Researcher: The target is a HEAT repeat-containing protein from Streptomyces.

Target sequence: MRRAVLDPDARIRYHARATLYARGHTDLAPRVYRDALAPASVPDATAIGALGGLADPGGACDVPRILDFTAHPKARVRAEAWRALSILDPRELGRRADRLAADPSDKVRRHLPGPRAD

Starting nanobody, numbered sequentially along the chain: QVQLVETGGGLVQAGGSLRLSCATSGFTLSNSRSGWYRQAPGKERELVASITASGIIFYADSVKGRFTISRDNAKNTISLEMNSLKPDDTAVYYCNIETSGRRPKTNWGQGTQVTVSS

Co-folded model of the target and the binder:
Amino acid sequence: MRRAVLDPDARIRYHARATLYARGHTDLAPRVYRDALAPASVPDATAIGALGGLADPGGACDVPRILDFTAHPKARVRAEAWRALSILDPRELGRRADRLAADPSDKVRRHLPGPRAD
Amino acid sequence: QVQLVETGGGLVQAGGSLRLSCATSGFTLSNSRSGWYRQAPGKERELVASITASGIIFYADSVKGRFTISRDNAKNTISLEMNSLKPDDTAVYYCNIETSGRRPKTNWGQGTQVTVSS
Repeated sequence: MRRAVLDPDARIRYHARATLYARGHTDLAPRVYRDALAPASVPDATAIGALGGLADPGGACDVPRILDFTAHPKARVRAEAWRALSILDPRELGRRADRLAADPSDKVRRHLPGPRAD
Repeated sequence: QVQLVETGGGLVQAGGSLRLSCATSGFTLSNSRSGWYRQAPGKERELVASITASGIIFYADSVKGRFTISRDNAKNTISLEMNSLKPDDTAVYYCNIETSGRRPKTNWGQGTQVTVSS
């Protein structure tokens, strides 16, 4: 239930949120994700799940914390943070495109804004 | 004009210590995302330690407990204190800074060599 909404696997997170929504718990998942990201030290798998999951139900209030995780040493955590930012505040991502382009990981760099055809 | 100059590299025996400094000029360091990267021969550049604009600190697992990043806004300096050095820490170390605000800019130094002999 709570652990499933934080799962690093997006399919497991999606099904867990859908179950909570069907039961009328539409605001539980964002609280779980925010609480998981709040500590000063967050396990990598938890950060991946919470950042990946937060992109759907999150909002502008989550952007400062997501920006913190774009500076994480683990590429998978950074990738999830940039993905969440691309959904929740694309202009903020665009302002930081040069740092994103300089990321050593190709999986992170794929979140660069594409040509205008996107 | 924005400038970043790394100093403090050199040759040290395993178990030894070094303190790297990144002197910044041409902008106000406060509220900047600051980071140290390293690149060993034949390897990809990796993020070693970072301080986010909000002051959150991350370390790569390989350096936790041995390295300390710090930021001195009054002196416009970012430092990396490296203790218990291992031969695997041998690399060129780069400081990287992204300013905050409406037009964030990311900047790299030229790097400083750290060589740890066994």

Modeller: All structures and outcomes here are computed, with each effect coming from a comparison of predicted interfaces rather than a measurement.

Researcher: What happens with Y59R in CDR2 plus P104S and T106H in CDR3?

Modeller: The variant is predicted to bind far worse, so the starting design remains the baseline. Binder Pro104 rested against target Arg95 and Arg96, Thr106 against target Asp98, and Tyr59 only grazed target Pro73. Losing proline's rigidity may loosen CDR3, but no reliable pose emerges to show that.

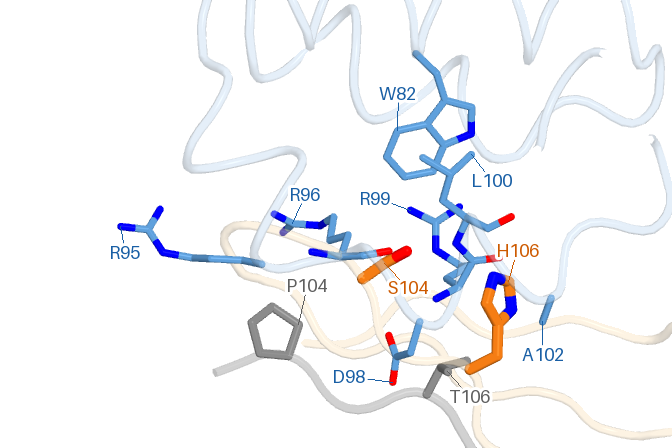
P104S and T106H overlaid on the baseline pose near target Arg95, Arg96 and Asp98, with old side chains gray, new ones orange and target residues blue. Throughout, dashed lines are the polar contacts of just the one model drawn; the text follows the consensus of the predictions, so the two can differ.

Researcher: And Y59F, R102G and T106Y?

Modeller: These are strongly disfavored by the calculation. Phe59 grazes target Pro73 as tyrosine did. Binder Arg102 made a backbone hydrogen bond to target Arg95, which Gly102 hardly reaches, while Tyr106 leaves target Asp98 for Arg99 and Ala102. A floppier loop and a bulky ring could each disturb how CDR3 sits.

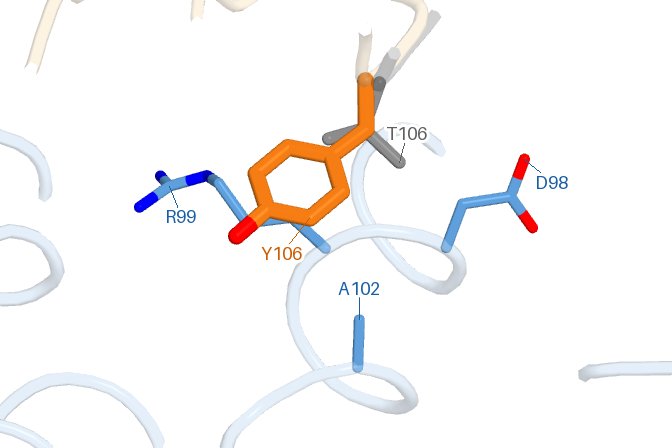
T106Y with target Asp98, Arg99 and Ala102.

Researcher: What about I56K in CDR2, with E98W and K105N in CDR3?

Modeller: Binding is far less likely, by the model, and the placement becomes uncertain. Binder Glu98 formed salt bridges with target Arg96 and Arg99, which neutral tryptophan cannot do. That is a plausible cost, though Ile56, which lay against target Asp68, changes too. Lys105 had no stable contact.

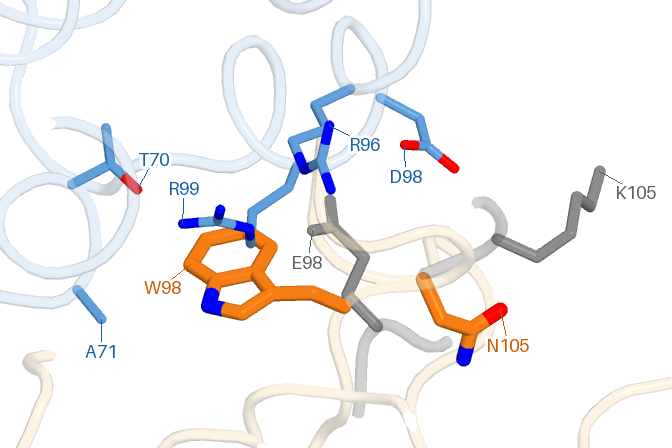
E98W and K105N overlaid on the baseline pose near target Arg96, Asp98 and Arg99.

Researcher: How do T52P and F58N, both in CDR2, fare?

Modeller: They are predicted to be highly deleterious, with no dependable pose. Binder Thr52 hydrogen-bonded to target Asp68, and Phe58 covered target Asp68, Phe69, Ala71, His72 and Pro73. Proline has no hydroxyl to offer, and asparagine is probably too small and polar to replace the ring.

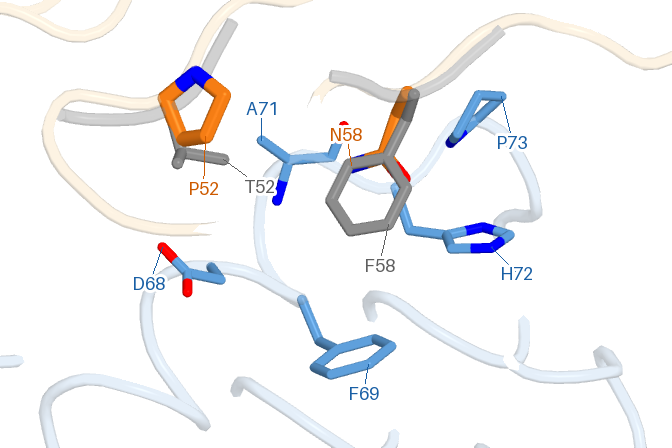
F58N and T52P overlaid on the baseline pose near target Asp68, Phe69 and Pro73.

Researcher: What do I56N, N96G and E98H do?

Modeller: Expect much reduced affinity, as the model cannot settle on a complex. Binder Ile56 leaned on target Asp68, while Asn96 had no lasting contact. Histidine, usually neutral, cannot supply the charge that paired Glu98 with target Arg96 and Arg99, though its share of the loss is unknown.

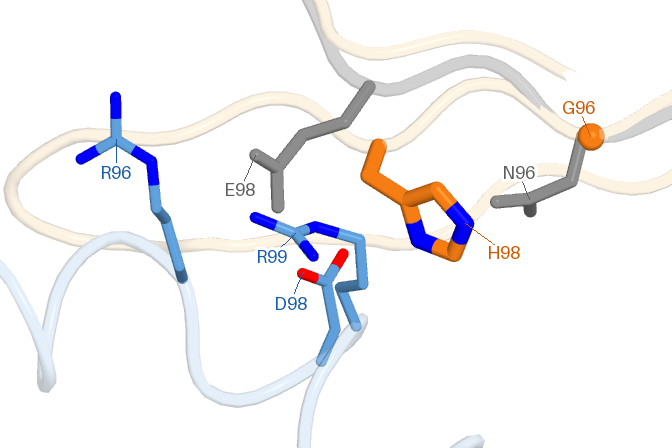
E98H and N96G overlaid on the baseline pose near target Arg96, Asp98 and Arg99.

Researcher: Take S50Y, T52E and F58L, all in CDR2.

Modeller: That combination is predicted to bind much worse, without a trustworthy pose. Binder Ser50 hydrogen-bonded to the backbone of target Ala71, where tyrosine may not fit. Glutamate would put a negative charge where Thr52 bonded to target Asp68, and leucine offers less flat surface than Phe58.

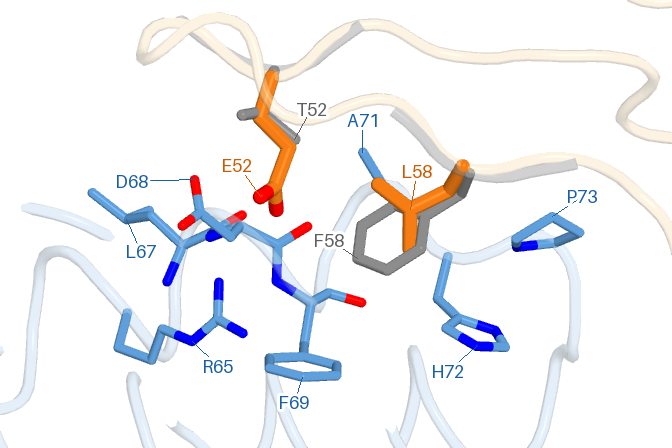
F58L and T52E overlaid on the baseline pose near target Asp68, Ala71 and His72.

Researcher: And S50R with P104W and T106S?

Modeller: The calculation heavily disfavors them and finds no convincing placement. Large side chains replace binder Ser50, at target Ala71, and Pro104, at target Arg95 and Arg96, so crowding is possible. Serine also lacks the methyl group of Thr106, which lay against target Asp98.

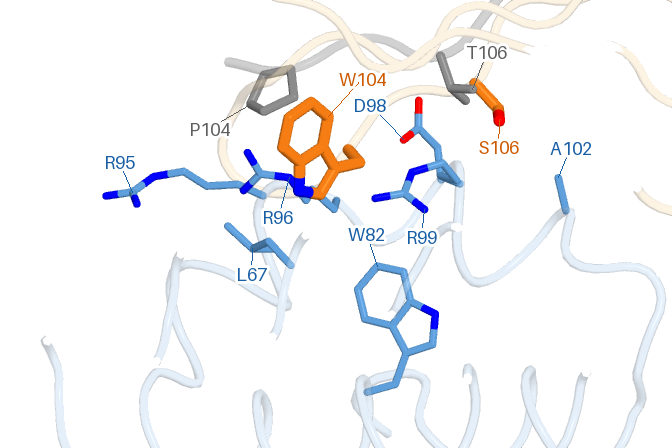
P104W and T106S overlaid on the baseline pose near target Arg95, Arg96 and Asp98.

Researcher: What comes of S54R, F58W and K105R?

Modeller: This variant is predicted to bind better and becomes the baseline. Binder Ser54 hydrogen-bonded to target Asp68; Arg54 forms a salt bridge there and reaches target Pro64, albeit near the like-charged Arg65. Trp58 covers the same patch as phenylalanine, and its ring NH can explain a new hydrogen bond to the backbone of target Asp68. Arg105 pairs with target Asp98, where lysine made no consistent contact. Any of these could contribute.

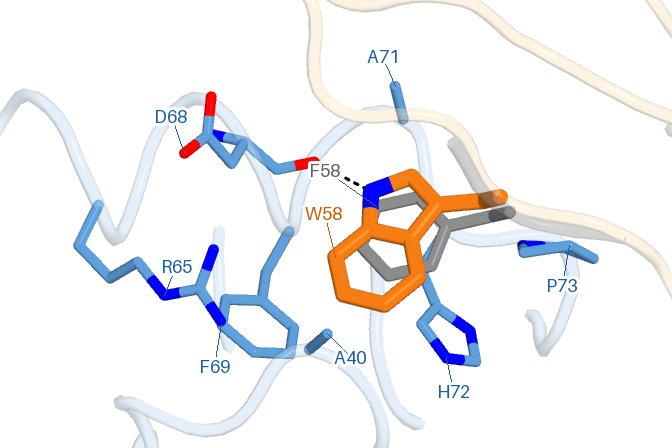
F58W with target Asp68, Phe69, Ala71, His72 and Pro73.

Researcher: What about R33I in CDR1 with E98D in CDR3?

Modeller: The pair is expected to enhance affinity, and both changes carry forward. Binder Arg33 sat close to target Arg99, positive against positive. Ile33 instead lies against target Arg96 and Arg99, presumably relieving repulsion. The shorter binder Asp98 keeps the salt bridges to both arginines, though it packs only against Arg99. The gain comes despite binder Pro104 slipping off target Arg95 and Thr106 off Arg99.

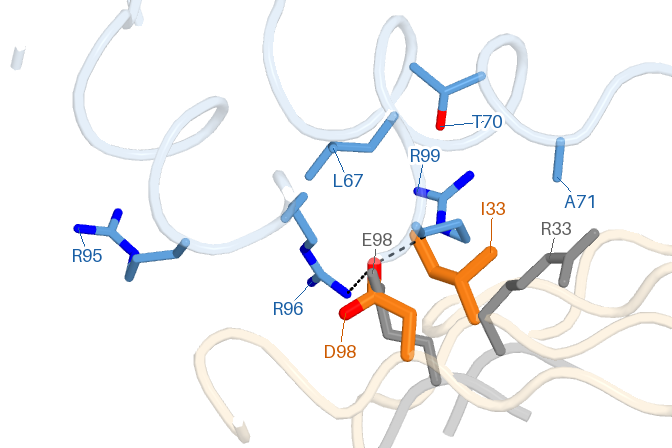
R33I and E98D with target Arg95, Arg96 and Arg99.

Researcher: From there, I33L and T52F?

Modeller: The model makes binding much less likely and yields no reliable pose. Leucine reshapes the side chain that met target Arg96 and Arg99. Phenylalanine is the more drastic change, adding bulk and removing the hydroxyl that binder Thr52 offered target Asp68, but the effects cannot be separated.

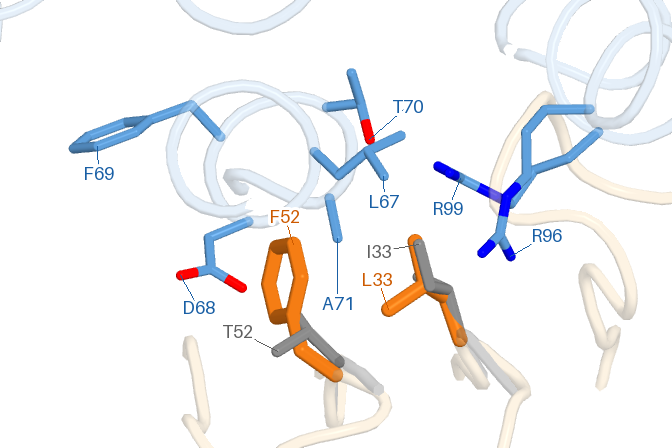
I33L and T52F overlaid on the baseline pose near target Asp68, Arg96 and Arg99.

Researcher: How about S50D and W58V?

Modeller: A large drop in affinity is expected, and the pose is uncertain. Aspartate is poorly suited to replace binder Ser50 if the bond to target Ala71 needs a hydrogen donor. Valine can neither span target Phe69 to Pro73 like Trp58 nor make its side-chain hydrogen bond to the Asp68 backbone.

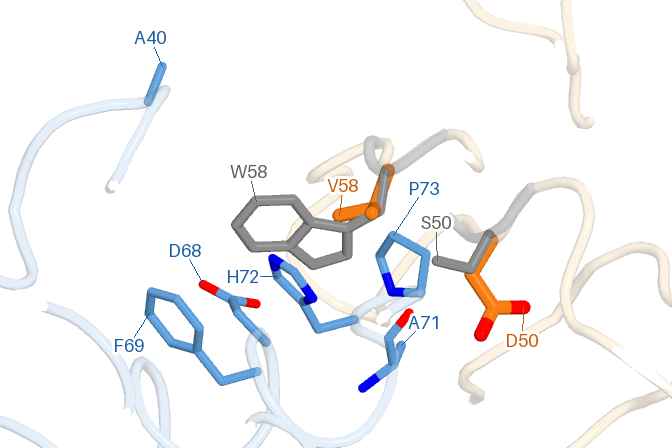
W58V and S50D overlaid on the baseline pose near target Asp68, Ala71 and Pro73.

Researcher: And N31D in CDR1 with G101I in CDR3?

Modeller: They are predicted to bind worse, so the baseline stands. Binder Asn31 only brushed target Arg96, and Asp31 finds no stable partner despite its complementary charge. Gly101 made a backbone-to-backbone hydrogen bond with target Arg95 that Ile101 lacks, and binder Thr106 leaves target Asp98. The loop may need glycine's conformational freedom here.

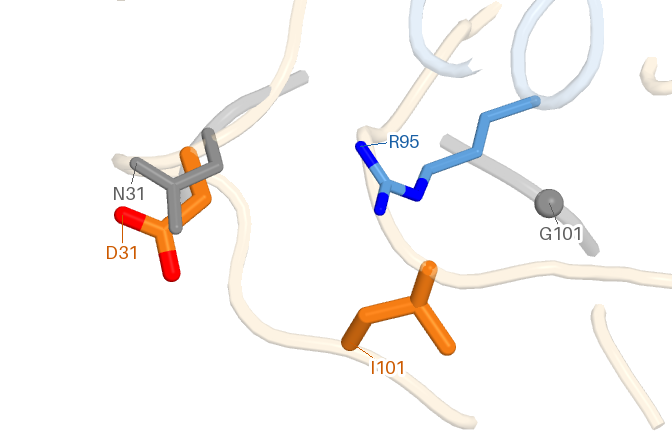
G101I and N31D with target Arg95.

Researcher: What does the step with R54S and W58Y give?

Modeller: It is predicted to be strongly deleterious. Binder Ser54 hydrogen-bonds to target Asp68 but gives up arginine's salt bridge and its contact with Pro64. Tyr58 still covers much of the patch, yet loses target Phe69 and the bond to the Asp68 backbone. This suggests that arginine, tryptophan or both matter to the baseline.

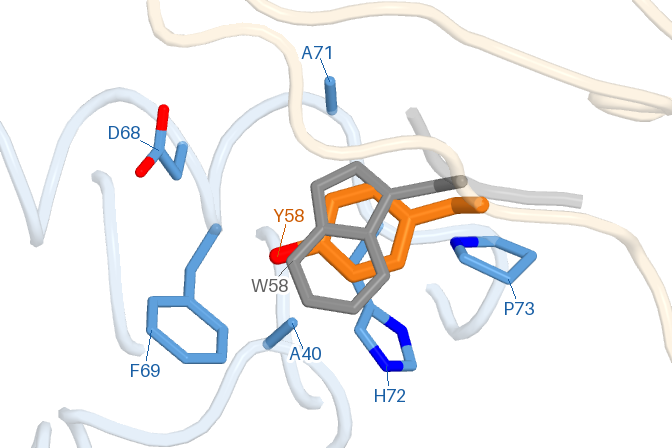
W58Y with target Asp68, Phe69, Ala71, His72 and Pro73.

Researcher: What about I56T in CDR2 and S100G in CDR3?

Modeller: The calculation favors them, making this the new baseline. Binder Ile56 simply rested on target Asp68; Thr56 keeps that contact and hydrogen-bonds to target Arg65 and Asp68, as suits a hydroxyl that can both donate and accept. Gly100 largely gives up serine's contact with target Arg96. Meanwhile, binder Pro104 settles against target Arg95 and Arg96, and Thr106 against Arg99, which Ile33 leaves. Glycine may let CDR3 reseat, though neither change is tested alone.

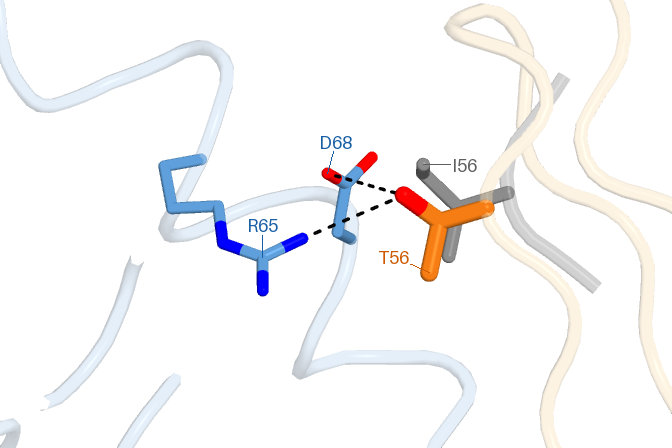
I56T with target Arg65 and Asp68.

Researcher: And S34A in CDR1 with I57L in CDR2?

Modeller: These are predicted to be roughly neutral and are not kept. Neither binder position holds a contact with the target before or after, which probably explains the tolerance.

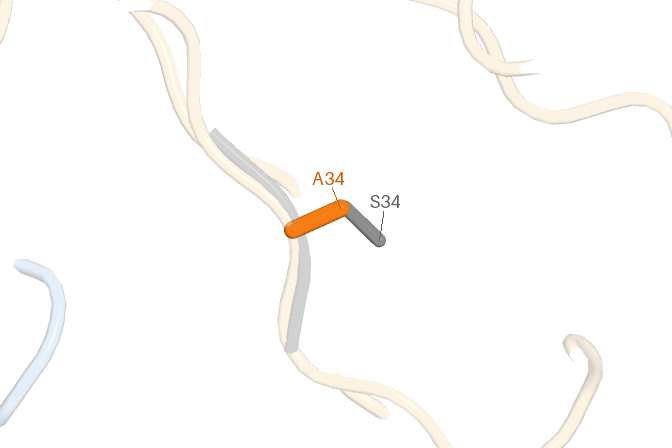
S34A, with no target residue near enough to draw.

Researcher: What about L29I with S34A, both in CDR1?

Modeller: Expected affinity is about the same, so the baseline stays. Neither position engages the target in either form. Binder Ser50 gains some packing against target Ala71, without evident benefit.

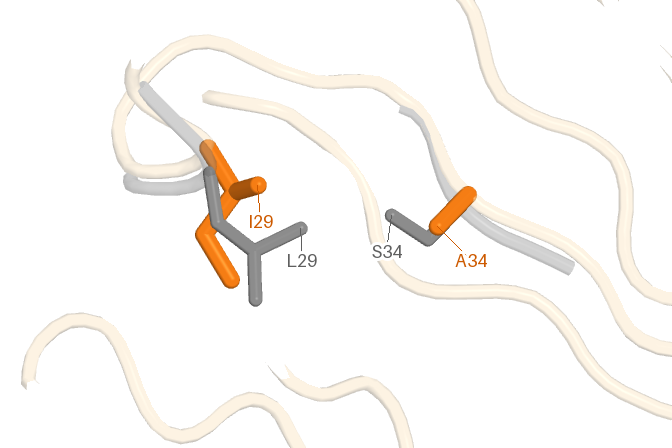
L29I and S34A, with no target residue near enough to draw.

Researcher: Which design comes out best overall?

Modeller: The one carrying R33I, S54R, I56T, F58W, E98D, S100G and K105R. It is predicted to bind far better than the start, with a confidently modelled interface.

Its sequence is: QVQLVETGGGLVQAGGSLRLSCATSGFTLSNSISGWYRQAPGKERELVASITARGTIWYADSVKGRFTISRDNAKNTISLEMNSLKPDDTAVYYCNIDTGGRRPRTNWGQGTQVTVSS

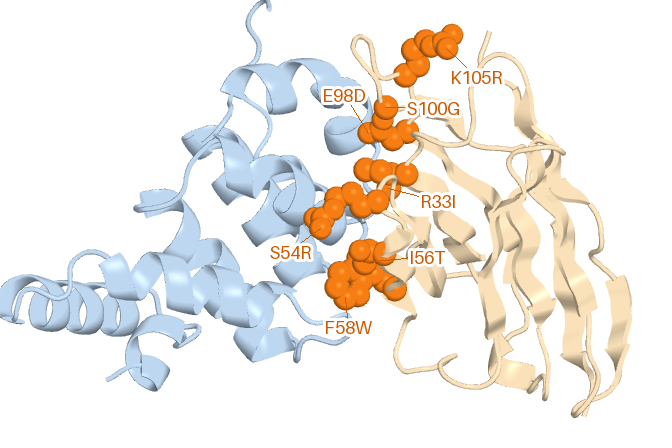
The final complex, with the target pale blue, the binder pale orange and side chains that differ from the start as orange spheres.

Researcher: What does this target want from a binder?

Modeller: The predictions favor a polar grip on target Asp68 from CDR2: hydroxyls at binder positions 52 and 56, and arginine at 54. Beside them, they favor tryptophan at 58, bonding to the Asp68 backbone and covering target Phe69, Ala71, His72 and Pro73, and a small serine at 50 for the Ala71 backbone. Framework Leu47 and Tyr37 add packing against target Pro73 and Pro104, respectively.

At target Arg96 and Arg99, they favor an acid at binder position 98 and an uncharged residue at 33. In the rest of CDR3, the favored design has glycines at 100 and 101, Pro104 against target Arg95 and Arg96, and Thr106 against target Asp98 and Arg99. Binder Arg105 is less certain, since its salt bridge does not persist in the final model.

The predictions argue against bulk or acids at binder positions 50 and 52, small side chains at 58, losing the negative charge at 98, and replacing Gly101 or Pro104. Because the changes come in groups, each of these preferences remains an inference.